# Recognition of a SoxZ strand surface by an antibody Fv

The target was a SoxZ domain-containing sulphur oxidation protein from Alphaproteobacteria: MSTPRIRLPESASEGEEIEIRTLLTHPMITGVSSDDPRDMLTRFEARMNGETVFAYDFANGSAANPTFIFFVRAAAPGEFSFTWTHEDGQSVSAEESVRIS

The starting binder was an antibody Fv: VH: DVQLQESGPSLVKPSQTLSLTCSVTGDSVASNVWSWIRKFPGNRLEYMGYVTPSGSTKYNPSLKSRISITRDTSKNQYYLDLNSVTTEDTATYYCANHPLDYWGQGTLVTVSA VL: DIVLTQSPATLSVTPGNSVSLSCRASQSLDGFLHWYQQKSHESPRLLIKYASMLASGIPSRFSGSGSGTDFTLSINSVETEDFGMYFCQQSFQQPLTFGGGTKLEIK

Folding the sequences together gives this model.
């Protein structure tokens, strides 16, 4: 199981555009050119306060250890969730909070 | 491929405003985040700040209110203005994309009387 | 601000030998550490992102390792084109900061 790493500010003003950086260590093995079993993610999704604010659908050409940098306009209560979904239906998640003023 | 090129004066007098242009090809200034970085004599690099597609900016606090980063999306350019310069602002200035994986070639700006 | 301390300041090496360059952070970076090469009269070139991921187009003789506060850039079998300055850079916290650099020079 991979460990997600997420960086975002501790606090922000309402409506402030904040930077979010994510990294998930994951091999992204297609199984085409190696003996290793196929092991691919299909989707990354970031939600703020329950609403999707960024999403990415992976493809066979996607590189290992996917990273994202994106910006979100912060809004209270400032609760974030990040989900990477595997082809087998399992997922890895992380949650973060930003104090909104 | 994204290419960035800095332009502007190579000599600025103390107390004046240092103004530089970054011309971008292969990507849209309007749609991405763009940065300025400088390298002082003695190889110290300083991240100066960025501008986002919405026009929001974030600046290094060390530059306080002296820095302004703006854009002209019709020309696919973005700009650095640094007010009230001193000789300590002598540096090579680079424009770059926000992840800092594409850099311009850099332009040396000397602040001297 | 997060301070990145690079050591040694200068490293002399005979081409063909391998070297390791150190970057130590004033606080844990959670792997948000990147390495750049800068040769004379050139702009910085990204080598390693996120501590250990080789950037596009970079030869496999370069590698990165480390976590937390201690990071290492390794160059396997140094080539003459590798001489120059090497900087680490953190993206964990604003403002983004760079290390003071290590000069790699011919012995």
């Amino acid at each position: 199981m991979s460990t997600p790493r997420i960086r975002l500010p501790e606090s922000a003003s309402e409506g402030e555009e904040i930077e979010i950086r994510t990294l998930l260590t994951h091999p992204m093995i297609t199984g085409v050119s190696s003996d290793d079993p196929r092991d691919m993610l299909t989707r990354f999704e970031a939600r703020m306060n329950g609403e999707t604010v960024f999403a990415y659908d992976f493809a066979n050409g996607s590189a290992a250890n996917p990273t994202f940098i994106f910006f979100v306009r912060a809004a209270a209560p400032g609760e974030f969730s990040f989900t990477w979904t595997h082809e087998d239906g399992q997922s890895v998640s992380a949650e973060e909070s930003v104090r909104i003023s | 491929d994204v290419q960035l090129q800095e332009s502007g004066p190579s000599l600025v007098k103390p107390s004046q405003t240092l103004s530089l242009t970054c011309s971008v090809t292969g990507d849209s200034v309007a749609s991405n985040v763009w940065s300025w970085i400088r390298k002082f004599p003695g190889n110290r690099l300083e991240y100066m700040g960025y501008v986002t597609p919405s026009g929001s900016t974030k600046y290094n606090p060390s530059l306080k209110s002296r820095i302004s980063i703006t854009r002209d999306t019709s020309k696919n350019q973005y700009y650095l203005d640094l007010n009230s310069v001193t000789t300590e602002d002598t540096a090579t200035y680079y424009c770059a994309n926000h992840p800092l994986d594409y850099w311009g070639q850099g332009t040396l700006v000397t602040v001297s009387a | 601000d997060i301070v990145l301390t690079q050591s040694p300041a200068t490293l002399s090496v005979t081409p063909g030998n391998s070297v390791s360059l150190s970057c130590r952070a004033s606080q844990s970076l959670d792997g948000f550490l990147h390495w750049y090469q800068q040769k004379s009269h050139e702009s910085p070139r990204l080598l390693i992102k996120y501590a250990s991921m080789l950037a596009s187009g970079i030869p496999s003789r370069f590698s990165g390792s480390g976590s937390g506060t201690d990071f290492t850039l390794s160059i396997n079998s140094v080539e003459t084109e590798d001489f120059g300055m090497y900087f680490c850079q953190q993206s964990f916290q604003q403002p983004l900061t760079f290390g003071g650099g290590t000069k790699l020079e011919i012995k």

The site lay mostly on the target's β-strands. The heavy chain faced F71, I69 and the charged residues E17, E19 and R73, while the light chain faced the arginines R5, R7 and R21 and a patch formed by L23, N65 and T67.

All structures and outcomes were computed rather than measured, and may be mistaken. Binder residues are marked heavy or light and numbered sequentially along each chain; unmarked residues are the target's. Each variant was made from, and compared with, the best design so far, called the reference.

## The edge of CDR-H2

Heavy S56G removed a serine side chain that only grazed E17 and R73. Introduced into the reference, it produced a predicted loss in binding. No reliable pose emerged, and so faint a contact explained little, although glycine may have loosened the loop.

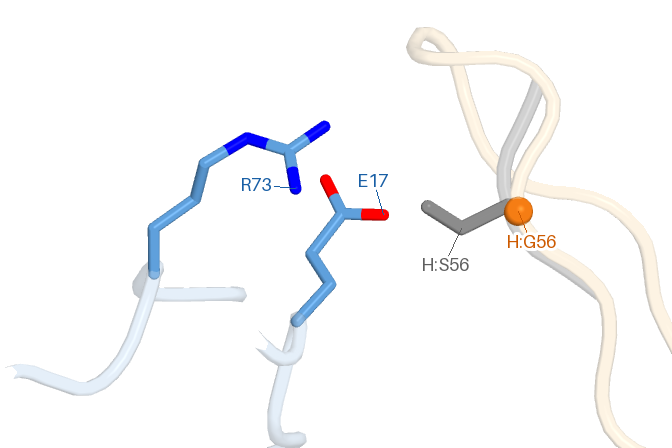
Heavy S56G beside E17 and R73, with the old side chain gray, the new residue orange and target residues blue. In every panel, a dashed line is a polar contact in that particular model; the text counts only contacts that most of the models share.

## The light chain over the arginines and L23

Light F32I + S91E altered a CDR-L1 ring that rested against R5, I6, R7 and R21, and a CDR-L3 serine hydrogen-bonded to R21. Predicted binding worsened sharply, and the pose became uncertain. Isoleucine may have lacked the flat face that arginines favor, or glutamate may have been too large despite its complementary charge.

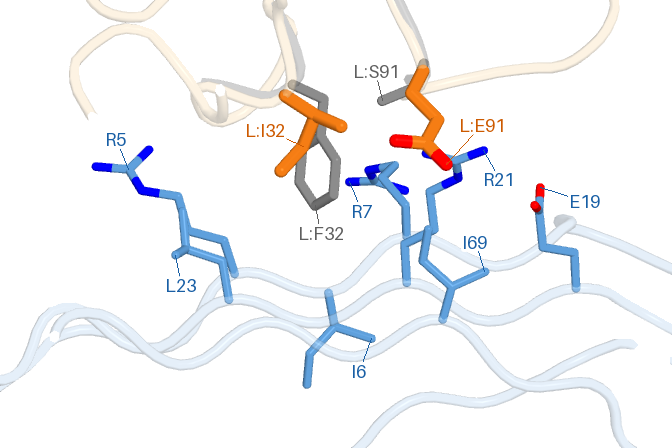
Light F32I + S91E, laid onto the reference pose, near R5, I6, R7 and R21.

Light Y50I replaced the CDR-L2 tyrosine lying against L23 and T67. The variant was predicted to be much less able to bind. Its contacts could not be established, but a short, branched side chain probably could not cover the surface that the ring had spanned.

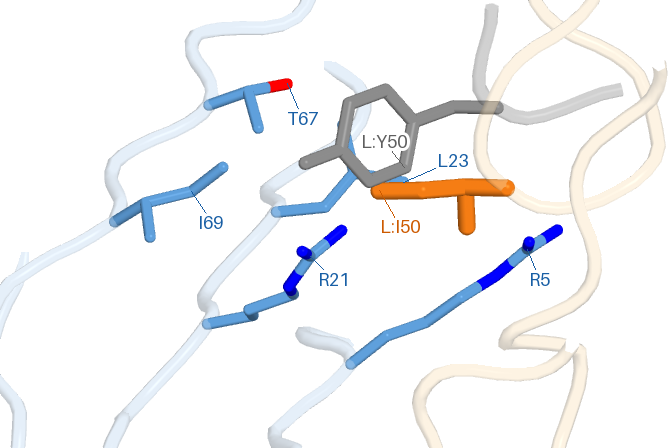
Light Y50I among R5, R21, L23, T67 and I69.

Light D30K + F92L changed an aspartate salt-bridged to R5 and a phenylalanine resting on R7. Together they produced a large loss in computed binding, with no dependable pose. Lysine beside R5 would turn attraction into repulsion, though the missing ring may also have mattered.

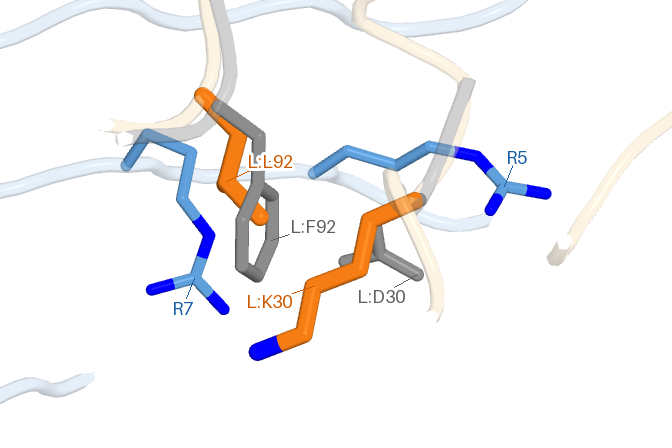
Light D30K + F92L, laid onto the reference pose, with R5 and R7.

## The heavy chain around E17 and I69

Heavy S54P + P99L replaced a serine hydrogen-bonded to E17 and R73, and a CDR-H3 proline in contact with I69. Modelled binding worsened greatly, and the complex was poorly defined. Proline has neither a hydroxyl nor a backbone NH to donate, so it may have disrupted the polar contacts of CDR-H2, while leucine may have crowded I69.

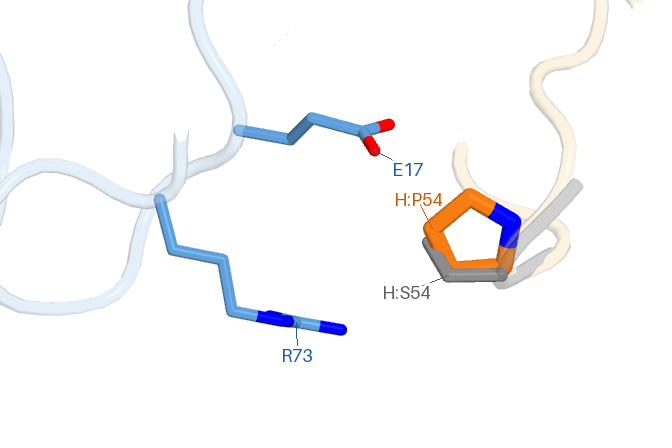
Heavy S54P beside E17 and R73.

Heavy T52D + S56G combined the earlier glycine replacement with a change to the threonine that hydrogen-bonded to E17 and lay against both E17 and F71. The variant was expected to bind far less well. It gave no trustworthy pose, but aspartate plausibly repelled E17, adding to the cost of the glycine.

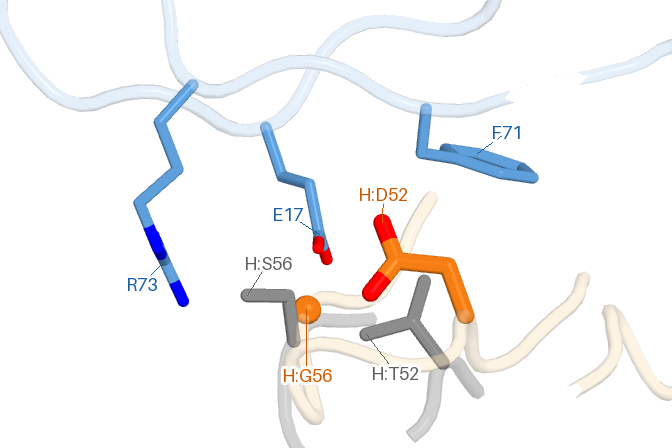
Heavy T52D + S56G, laid onto the reference pose, with E17, F71 and R73.

## The surroundings of R21

Light S91A removed only the hydroxyl of the serine that touched and hydrogen-bonded to R21. This produced a large predicted loss in binding and left the pose unresolved. The result suggested that a small polar group was valuable beside the arginine, whose charged end is costly to bury without a partner.

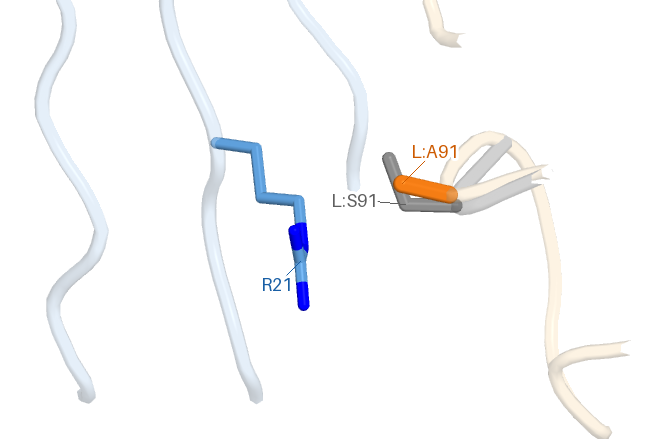
Light S91A, laid onto the reference pose, beside R21.

Heavy S56N + light F32L changed the serine at the fringe of E17 and R73, and the ring against R5, I6, R7 and R21. Computed binding worsened steeply, again without a settled pose, and the starting design remained the reference. Both aliphatic replacements of light F32 had now accompanied large losses, which pointed to a need for the ring, although neither was tested alone.

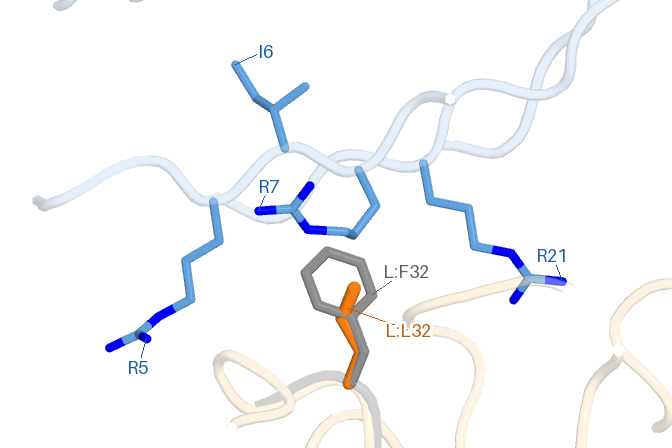
Light F32L, laid onto the reference pose, among R5, I6, R7 and R21.

## Packing at F71, N65 and R7

Heavy V33T + light M53I replaced a CDR-H1 valine against F71 and a CDR-L2 methionine against N65 and T67. The variant was predicted to be better able to bind, and became the reference. Threonine kept the F71 contact, whereas isoleucine touched N65 but no longer T67. These contacts did not explain the gain; a more polar side chain of valine's shape, or one less flexible than methionine, might have helped.

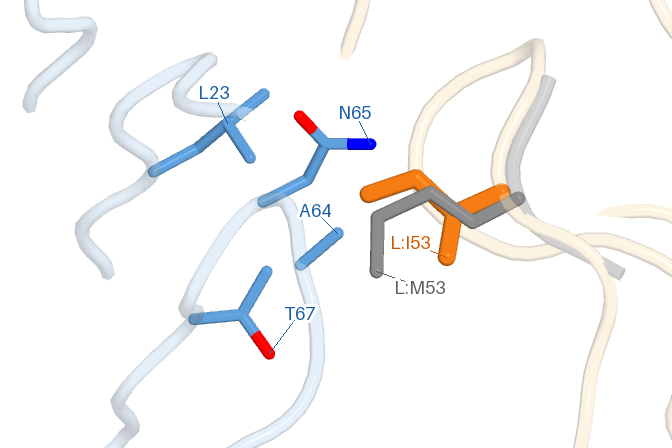
Light M53I near L23, A64, N65 and T67.

Heavy P99A + light F92Y changed the proline against I69 and the phenylalanine that lay on R7 and hydrogen-bonded to it through the backbone. The pair produced a gain in modelled binding and was carried forward. Alanine scarcely reached I69, while tyrosine preserved both kinds of contact with R7. Close packing on I69 thus seemed dispensable, and a more polar ring may have suited the arginine, but neither replacement could be credited alone.

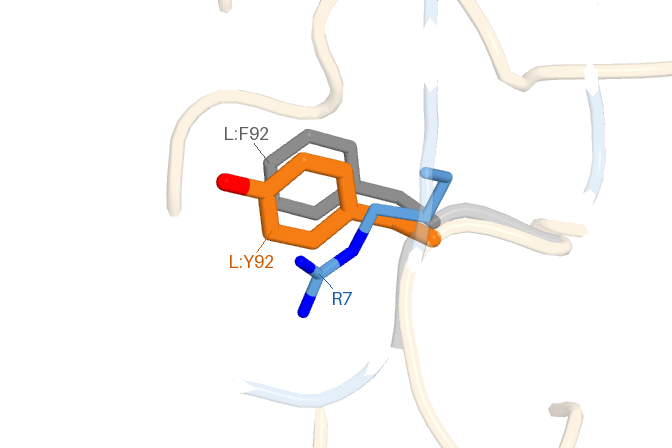
Light F92Y beside R7.

## CDR-L1 between R5 and L23

Light G31L added a side chain where glycine had only brushed R5. Predicted binding improved greatly, and this variant became the reference. Leucine packed against both R5 and L23. Elsewhere, the salt bridge from light D30 to R5, which had lapsed since the starting design, returned, and light Y92 gained a further hydrogen bond to R7. Light I53 gave up a contact it had acquired with L23.

Leucine probably filled a gap between the aliphatic stem of R5 and the hydrophobic L23, steadying the neighboring polar contacts as it did so. Because it was the only replacement, the gain could be assigned to it.

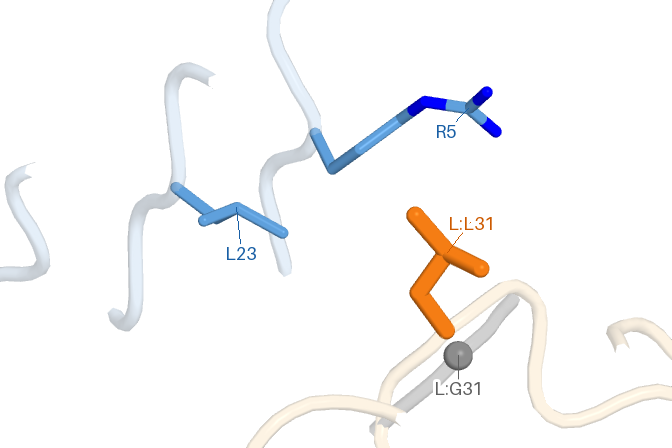
Light G31L with R5 and L23.

## The interface tyrosines

Heavy Y50I + light S91N replaced a tyrosine against F71 and the serine that, in this reference, touched R21 without a hydrogen bond. The variant was expected to be far less able to bind. Isoleucine still met F71, and asparagine formed a hydrogen bond to R21. However, heavy S56 lost its packing on E17, and the hydrogen bonds from the light Y92 side chain to R7 and from light Q94 to E19 disappeared. The altered shapes may have shifted the seating of both chains, at a cost that a new local bond could not repay.

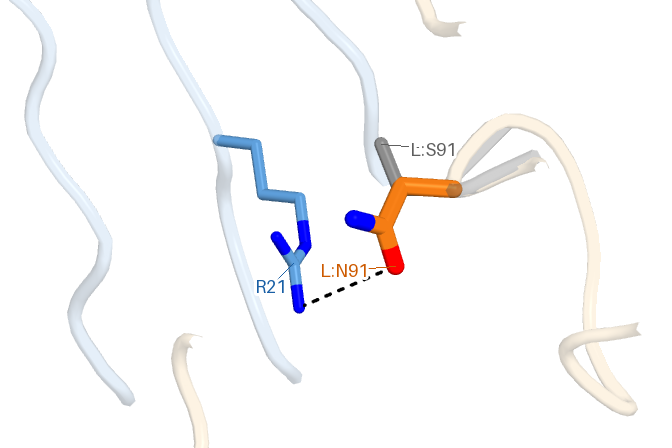
Light S91N beside R21.

Light A51T + Y92L changed an alanine with no lasting target contact and the tyrosine that packed against and hydrogen-bonded to R7. Introduced into the reference, they produced a predicted loss in binding. Leucine retained the packing and the backbone hydrogen bond, but not the side-chain bond. Light D30 and light F32 lost their packing on R5, as did light L31 on L23, while light K49 gained a hydrogen bond to T67 and light I53 reached L23. Either replacement may have tilted the light chain at the expense of CDR-L1.

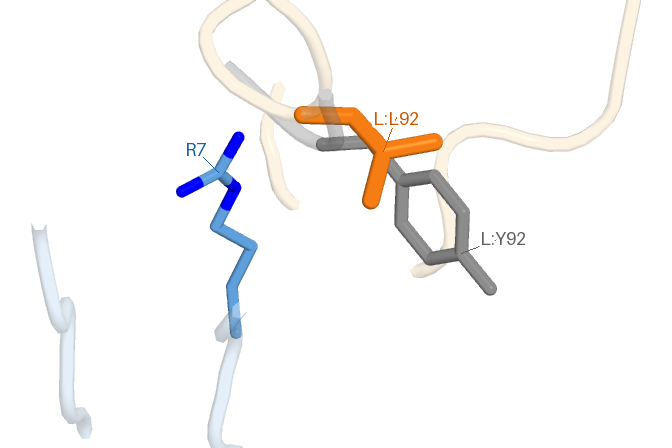
Light Y92L beside R7.

Light Y50I was then tried in the current reference, where the tyrosine still lay against L23 and T67. Computed binding again worsened greatly. Isoleucine reached L23 but not T67, light L31 parted from L23, and the bonds from the light Y92 side chain to R7 and from light Q94 to E19 were lost. A large loss in both backgrounds suggested that this tyrosine helped to position the whole light chain.

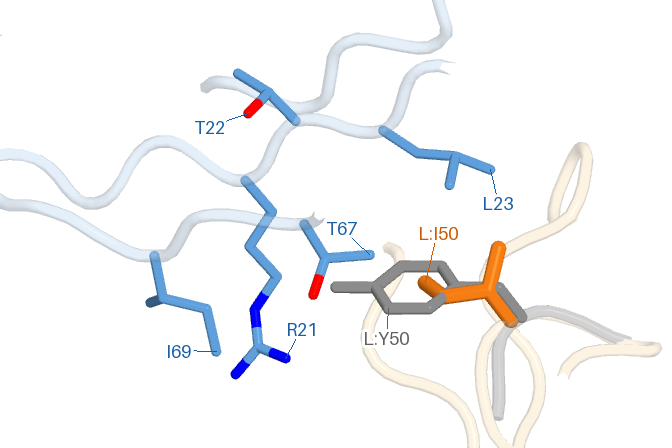
Light Y50I among R21, T22, L23, T67 and I69.

## The heavy chain at F71, E17 and R73

Heavy T33S + S54R replaced the threonine against F71 and the serine hydrogen-bonded to E17 and R73. The variant was predicted to be about as able to bind as the reference, which was retained. The new serine kept the F71 contact, and arginine lay against E17 and R73, forming a salt bridge with E17. That bridge may have been offset by the lost serine hydrogen bonds and the like charge of R73, though opposing effects of the two replacements were also possible.

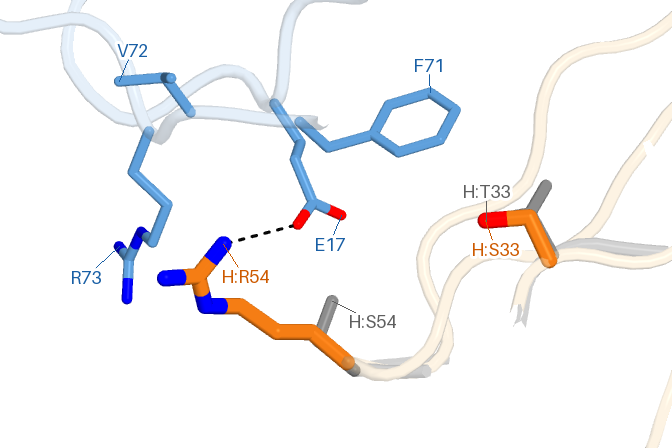
Heavy T33S + S54R with E17, F71, V72 and R73.

## The interface as a whole

The best design carried heavy V33T + P99A and light G31L + M53I + F92Y. It was predicted to bind far better than the starting Fv, with a well-defined modelled interface.

Its sequence was: VH: DVQLQESGPSLVKPSQTLSLTCSVTGDSVASNTWSWIRKFPGNRLEYMGYVTPSGSTKYNPSLKSRISITRDTSKNQYYLDLNSVTTEDTATYYCANHALDYWGQGTLVTVSA VL: DIVLTQSPATLSVTPGNSVSLSCRASQSLDLFLHWYQQKSHESPRLLIKYASILASGIPSRFSGSGSGTDFTLSINSVETEDFGMYFCQQSYQQPLTFGGGTKLEIK

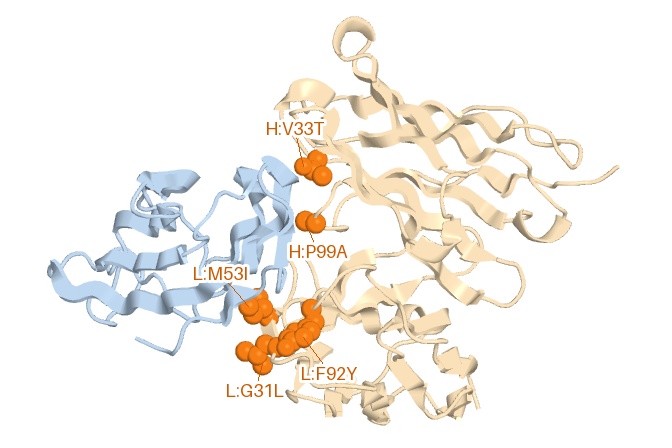
The whole final complex, with the target pale blue, the binder pale orange and side chains that differ from the start as orange spheres.

On the light chain, the predictions favored broad aromatic side chains: light F32 across R5, I6 and R7, light Y92 on R7, and light Y50 over L23 and T67. They also favored an acidic light D30 facing R5, a small polar light S91 beside R21, and a hydrophobic light L31 spanning R5 and L23. The evidence was most direct for light L31, light Y50 and light S91, whose positions were each changed alone.

On the heavy chain, they favored packing around F71 by heavy T33, heavy Y50, heavy T52 and heavy H98, with the small hydroxyl residues heavy T52, heavy S54 and heavy S56 bonding to E17, and the last two also to R73. Heavy K58 paired with E16, and heavy H98 and light Q94 bonded to E19, although these positions were never varied.

The predictions argued against trading interface rings for aliphatic side chains, putting lysine in place of the acid facing R5 or aspartate beside E17, and introducing glycine or proline at the CDR-H2 serines, though several of these cautions rested on paired replacements. A new hydrogen bond or salt bridge did not ensure better predicted binding. The largest computed gain came from adding hydrophobic contact while keeping the surrounding rings and polar partners.